Minibinder variants against a Yersinia lipocalin-like protein

The target was a lipocalin-like domain-containing protein from Yersinia.

Target sequence: MLQDGSVSFPMGEKVSGRIHYKKNGTMAAQLYTTERRDFASLDWLEGSDAEMKSAFESALCYFGRYQINEEKQSITHIVEGGLFPNWVGTQMVRYYEFEKDRLILRTPTMPMNNIGQVGVLIWAKIF

Starting binder sequence: GYSIENNTFEASPLSGAIPAFIRVPPGMKKKDYLKIIKKLVKKADRMAKEARKAAAKKGGKKKN

Predicted structure:
Amino acid sequence: MLQDGSVSFPMGEKVSGRIHYKKNGTMAAQLYTTERRDFASLDWLEGSDAEMKSAFESALCYFGRYQINEEKQSITHIVEGGLFPNWVGTQMVRYYEFEKDRLILRTPTMPMNNIGQVGVLIWAKIF
Amino acid sequence: GYSIENNTFEASPLSGAIPAFIRVPPGMKKKDYLKIIKKLVKKADRMAKEARKAAAKKGGKKKN
């Protein structure tokens, strides 16, 4: 058996972020690559097209509500707001597992570039 | 512990978080790519150890 569903890192291997799941049913997620460049201007609305595109492409963030299905080990993220407007009003399923102190979130299999792909993010618990 | 609700999780270079995509060819079973995920967790642990080691090697902590 070949175990090499090849692995790629489109956001690189170095990121920073937080994901919060609150008791009141709300959640927020933020993920950024760690080497984001400052804009040349101190006015945050005066970035060049390239600077703004780079900032957009190096960030993933949204918030909303969540629902857990323990039988399927899934979390549905119900998006109320976020960086990419196409996600607002959608529901995104994530399957979860715990390994030691890590939370592993993975997507359903998605067709990308005519190949099925599973996105994975490995988190660490904050005490 | 091991629960989703009422918890916060982080990604950071010191924690060794990894955002990855796994290619899933036809016929690959869920348990096969879960083995790949376990290898990614071990990679995350190694990255975290190396990051903490590098930070200590730079003359220790320099918080103000």

All structures and binding effects described here were computed, and none were measured.

The first variant combined S3M, V41I and A44Y. In the binder's helix, V41 rested against target E99, I104 and I122, while S3 and A44 made only marginal contact. The variant underperformed in silico, so the starting design remained the baseline. It could not be placed reliably on the target, leaving the cause unclear.

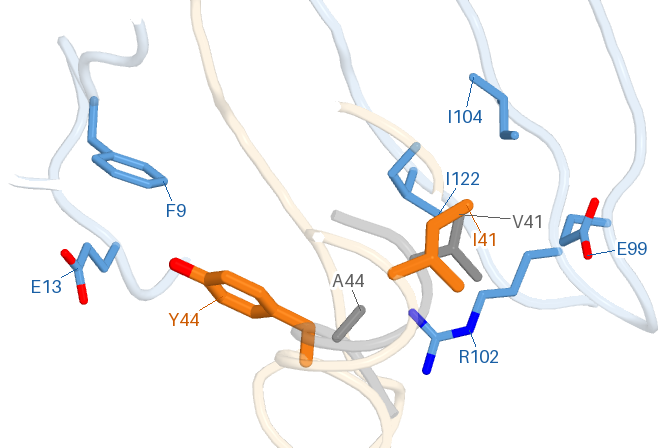
V41I and A44Y near target E99, R102, I104 and I122, with old side chains gray, new ones orange and target residues blue. Dashes in these pictures mark polar contacts in a single prediction; the text follows the consensus of the predictions, so the two can differ.

T8W, E10W and A20Y altered the binder's two strands. T8 hydrogen-bonded to target H20, E10 formed a salt bridge with target R18, and A20 touched target F9. Predicted binding was far weaker. No dependable pose emerged, perhaps because three bulky rings obstructed pairing with the target's strands.

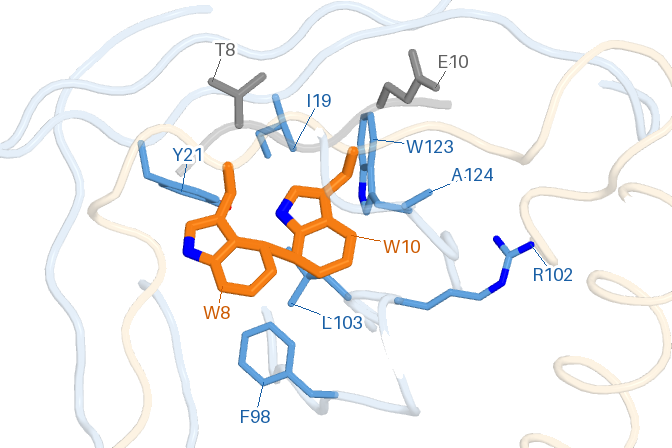
E10W and T8W overlaid on the baseline pose, near target I19, Y21 and W123.

Next came N6G, L34K and M47K, at positions touching target K23, R106 and E13, respectively. This variant was superior by the score and became the baseline. G6 kept the backbone hydrogen bond to target Y21, K34 made no lasting contact, and K47 gained a salt bridge and a hydrogen bond with target E13. That charge pairing may have helped, although no edit was tested alone.

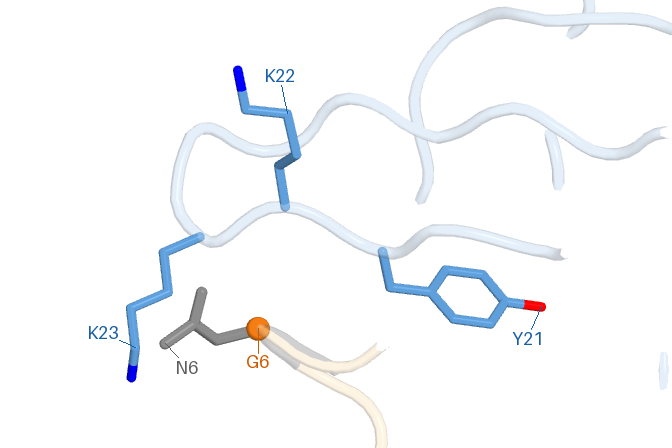
N6G beside target Y21, K22 and K23.

T8R and I22L changed one residue in each strand. T8 contacted target H20 and I126, while I22 paired with target V118 and leaned on V120. The result was a large predicted loss. Without a trustworthy pose, the contacts offered no explanation.

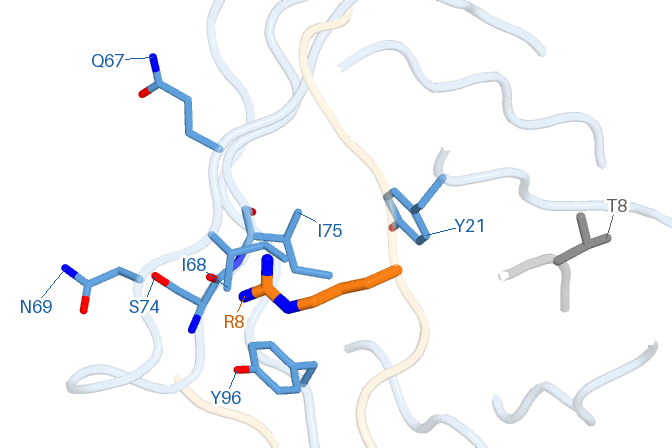
T8R overlaid on the baseline pose, near target Y21, I68 and I75.

S15E and A20M replaced a loop serine whose backbone bonded to target R102 and a strand alanine beside target F9. The pair was inferior by the score. E15 added target A124 and M20 reached target V7 and V120, but binder K38 lost its salt bridge to target E99. The larger side chains may have shifted the fit elsewhere.

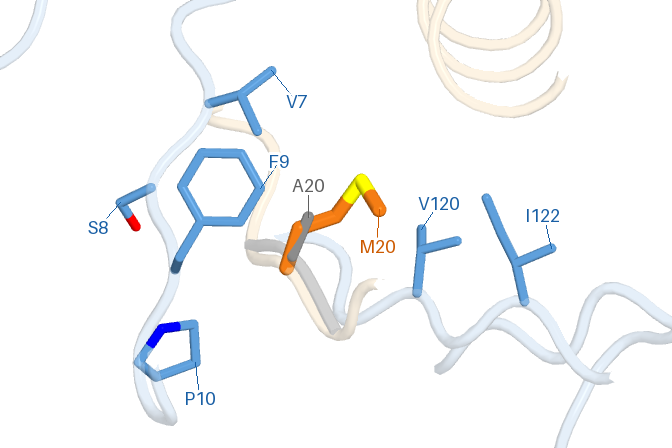
A20M among target V7, F9 and V120.

F9P came with A20V and A48S. Binder F9 lay among target I19, Y21, F98, L103 and W123 and bonded to the I19 backbone. A20 touched target F9, and A48 grazed target R102. The variant underperformed badly in silico. It had no reliable pose, plausibly because proline removed both the aromatic ring and a backbone hydrogen-bond donor.

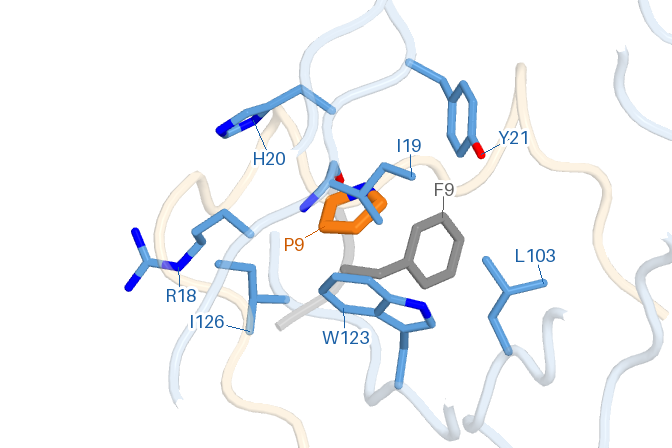
F9P near target I19, Y21, L103 and W123.

M28F, K29R and L40I involved lightly engaged positions: M28 touched target G5, K29 had no stable partner, and L40 skimmed target V7, F9 and I122. Predicted binding was essentially unchanged, and the baseline stayed. The new residues made little contact, suggesting that these positions contributed little directly.

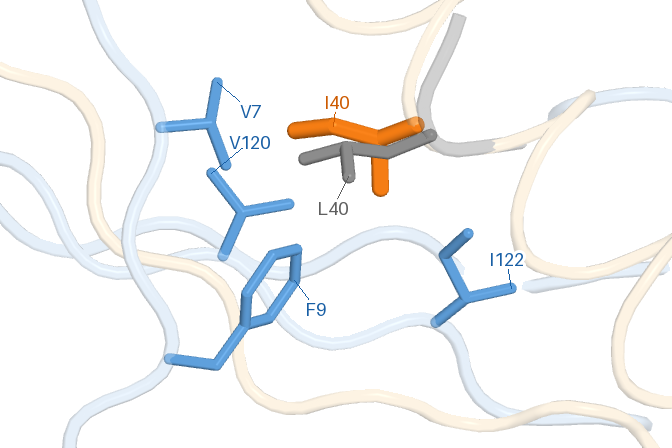
L40I near target V7, F9, V120 and I122.

Another variant carried I4W, S15D and I18L. Loop residue I4 occupied a hydrophobic patch of target Y21, I68, I75, Y96, F98 and L103. S15 bonded to target R102, and I18 touched target F9. Predicted binding weakened. W4 met the same partners, D15 added target A124 and L18 added target E13, but binder N7 lost target K125. Tryptophan may have displaced its neighbors without reaching anything new.

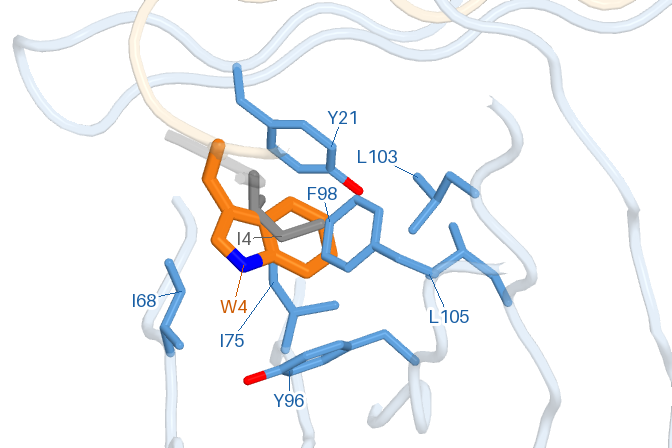
I4W among target Y21, I68, I75, Y96 and F98.

Y2R, I4V and L40P followed. Y2 lay against target F98, K100 and D101, I4 sat in its hydrophobic patch, and L40 hardly reached the target. The variant was far inferior by the score. No pose was dependable; reduced hydrophobic bulk in the loop and a proline within the helix were both possible causes.

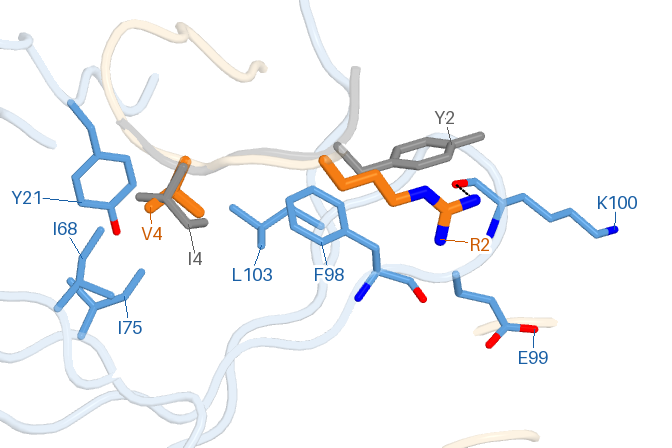
I4V and Y2R near target Y21, I68, F98 and K100.

G1D, F9Y and A17I changed a terminus bonded to target K125, the first strand's aromatic residue, and a loop alanine with little contact. A predicted loss followed. I17 reached target I122 and W123, but Y9 lacked the phenylalanine's contacts with target Y21 and F98. Its hydroxyl may have suited this largely nonpolar site poorly.

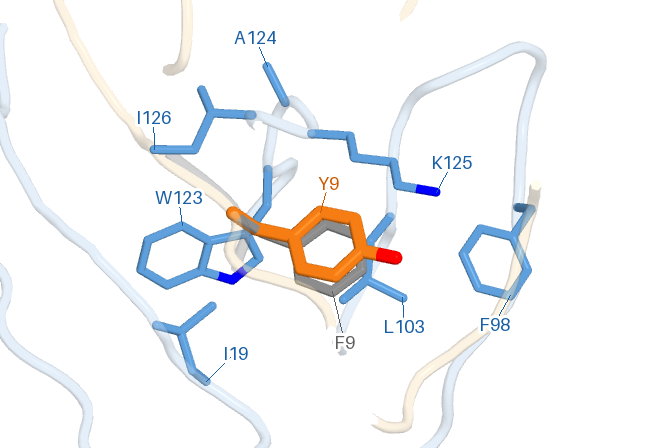
F9Y near target I19, F98, L103 and W123.

F9W was combined with P19L and I36T. Binder F9 occupied that same site, P19 touched target V15 and L121, and I36 touched target G5. The variant outperformed the baseline in silico and replaced it. W9 kept target F98 and exchanged Y21 for R102, L19 met target P10, M11, L31 and L121, and T36 made little contact. Fuller hydrophobic packing by the strands was a plausible reason, though the edits were not separated.

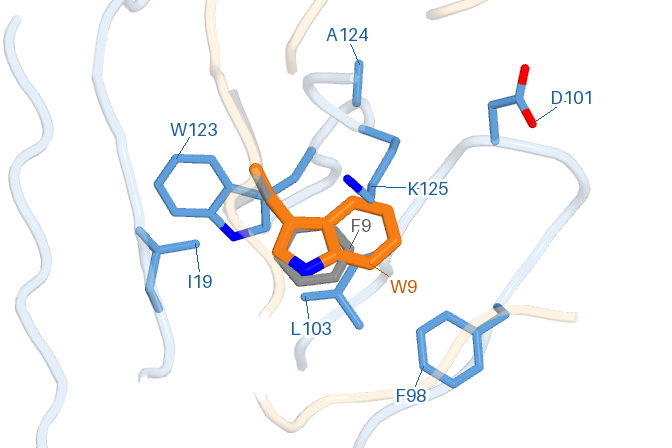
F9W among target I19, F98, L103, W123 and K125.

G6M, F21Y and I37T came next. G6 bonded to the target Y21 backbone, F21 lay on target P10, M110, Q117 and G119, and I37 touched target V120. Predicted binding was much weaker. M6 touched target K23 but lost the backbone bond, binder Y21 lost target M110, and T37 only grazed the surface. Any of these could have contributed.

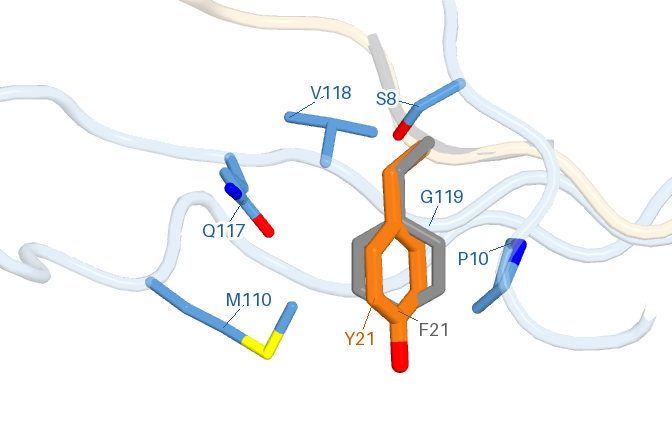
F21Y beside target P10, M110, Q117 and G119.

A11L and K47D replaced a strand alanine tucked against target V15, S16, G17 and W123 and a helix lysine bonded to target E13. The predicted loss was large. L11 reached target L31 but no longer nestled against G17, and D47 had no steady partner. Crowding at the strand and repulsion from target E13 were both plausible.

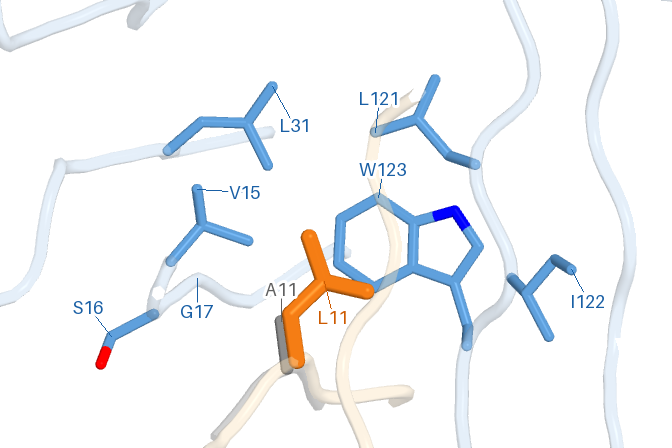
A11L among target V15, G17, L31 and W123.

In the variant with G6W, E10L and V41Y, the old residues contacted target Y21, A124 and I126, and I104, respectively. It underperformed by a wide margin in silico. W6 added target K22 and K23, L10 kept the glutamate's contacts, and Y41 added target E99 and R102. These contacts did not explain the loss.

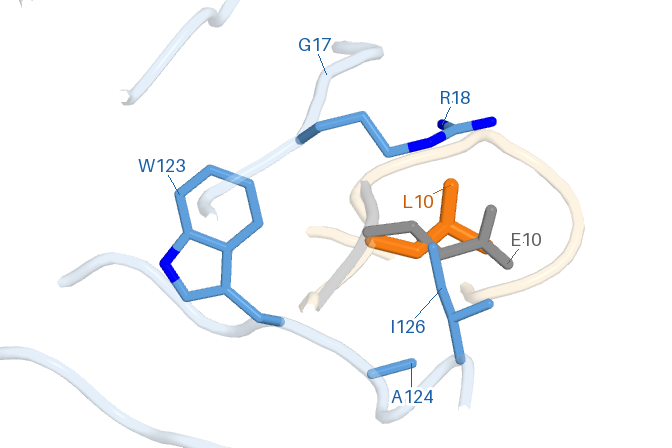
E10L near target R18, A124 and I126.

A11S, R23A and A44Q were tried together. A11 sat against target V15, S16, G17 and W123, R23 lay along target L2 and I115, and the A44 backbone bonded to target R102. The score rated this variant far inferior. S11 lost target V15 and S16, A23 kept only a backbone bond to target S6, and Q44 lost its bond. The thinner interface probably accounted for the decline.

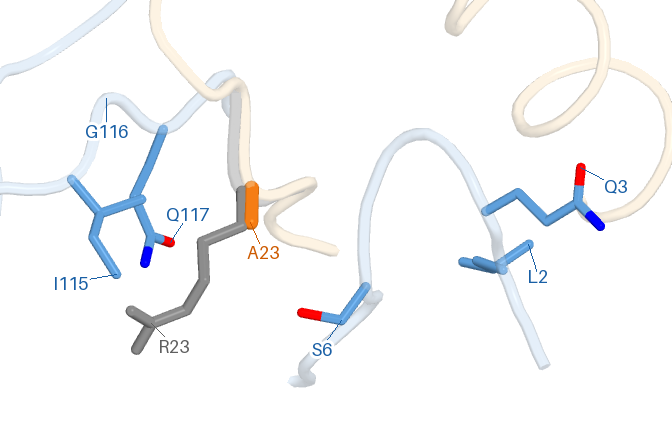
R23A near target L2, S6 and I115.

L14E and L19F changed a loop residue without a stable partner and the strand leucine facing target P10, M11, L31 and L121. Predicted binding was stronger, and both edits entered the baseline. F19 kept those partners and also reached target L60, while E14 remained free. The ring probably filled the hydrophobic site better, although replacing the loop leucine may also have helped.

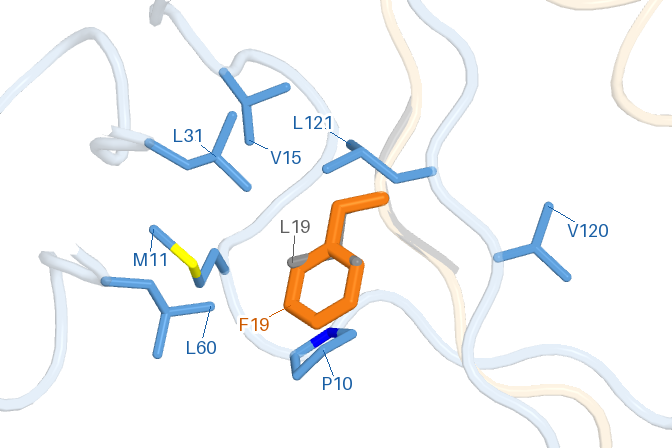
L19F among target P10, M11, L31, L60 and L121.

E10Y, P25A and K34L followed. E10 contacted target A124 and I126, P25 touched target D4, and K34 had no regular partner. The variant gave a predicted gain and was carried forward. Y10 lay against target R18, K125 and F127, A25 only brushed target D4, and the restored L34 met target R106. Tyrosine may have suited these aromatic and long basic neighbors, although the bulkier tryptophan had appeared here in a losing variant.

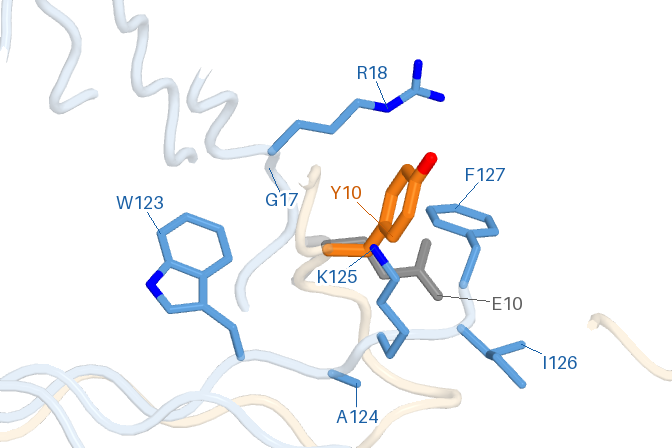
E10Y beside target R18, K125 and F127.

G6Q, T36Q and V41M replaced the glycine paired with target Y21, a threonine skimming target G5 and V7, and a valine on target I104. Predicted binding became far weaker. Q36 bonded to target G5 and M41 added target E99, but Q6 lost the backbone bond. Disturbed strand pairing may have outweighed the new helix contacts.

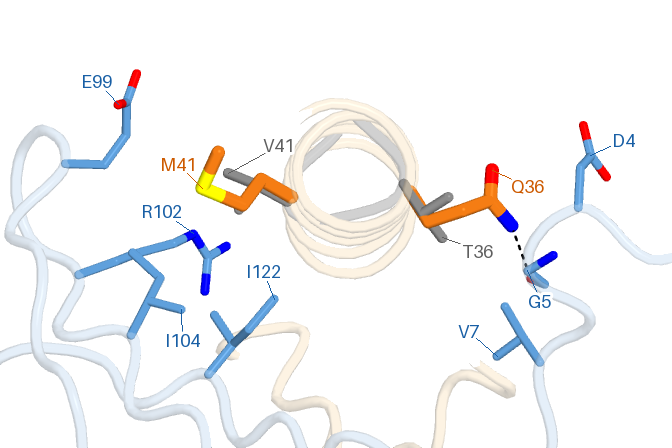
V41M and T36Q near target G5, V7, E99 and I104.

G16V and K30L altered a loop glycine close to target R102 and a helix lysine near the like-charged target R106. The pair brought a large predicted loss. V16 bonded to R102 through its backbone and L30 rested on R106, but binder Y10 lost target K125 and F127. A less flexible loop may have shifted the first strand.

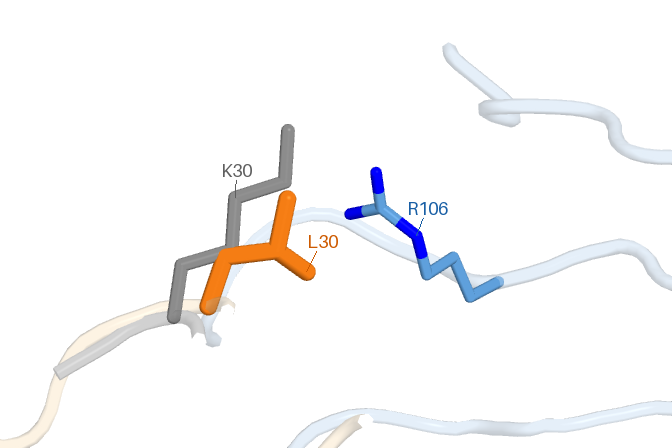
K30L beside target R106.

The best design was the baseline established by E10Y, P25A and K34L, and it was far superior to the start by the score. Its net edits were N6G, F9W, E10Y, L14E, P19F, P25A, I36T and M47K.

Final binder sequence: GYSIEGNTWYASPESGAIFAFIRVAPGMKKKDYLKTIKKLVKKADRKAKEARKAAAKKGGKKKN

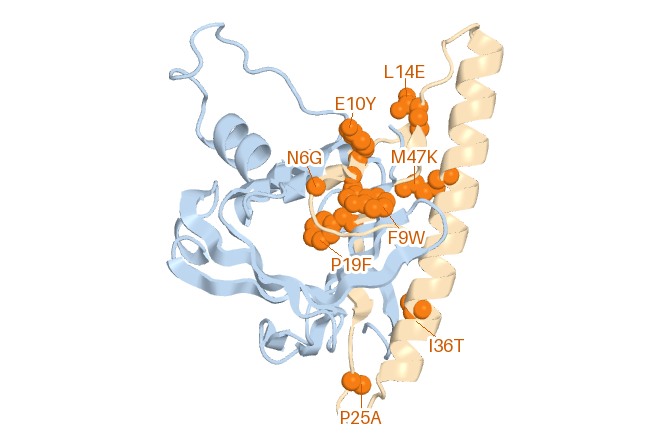
The final complex, with the target pale blue, the binder pale orange and side chains that differ from the start as orange spheres.

The predictions favored a binder whose two strands paired backbone to backbone with the target's strands and supplied well-fitted hydrophobic side chains. Binder W9 faced target I19, F98, L103 and W123, binder F19 faced target M11, L31, L60 and L121, and binder Y10 lay against target R18, K125 and F127. Binder Y2, I4, F21, I22 and R23 extended the interface. On the helix, the favored design paired K43 and K47 with target E13, and D45 with target R102.

The predictions also favored small residues at several binder positions: glycine at 6 and 16, alanine at 11, 20 and 44, and valine at 41. Every variant that enlarged one of these underperformed in silico, even when it added contacts. Other changes to avoid were proline at 9 or 40, bulky replacements for T8, and an acidic residue at 47. Because edits always came in groups, these preferences for individual positions remain inferences.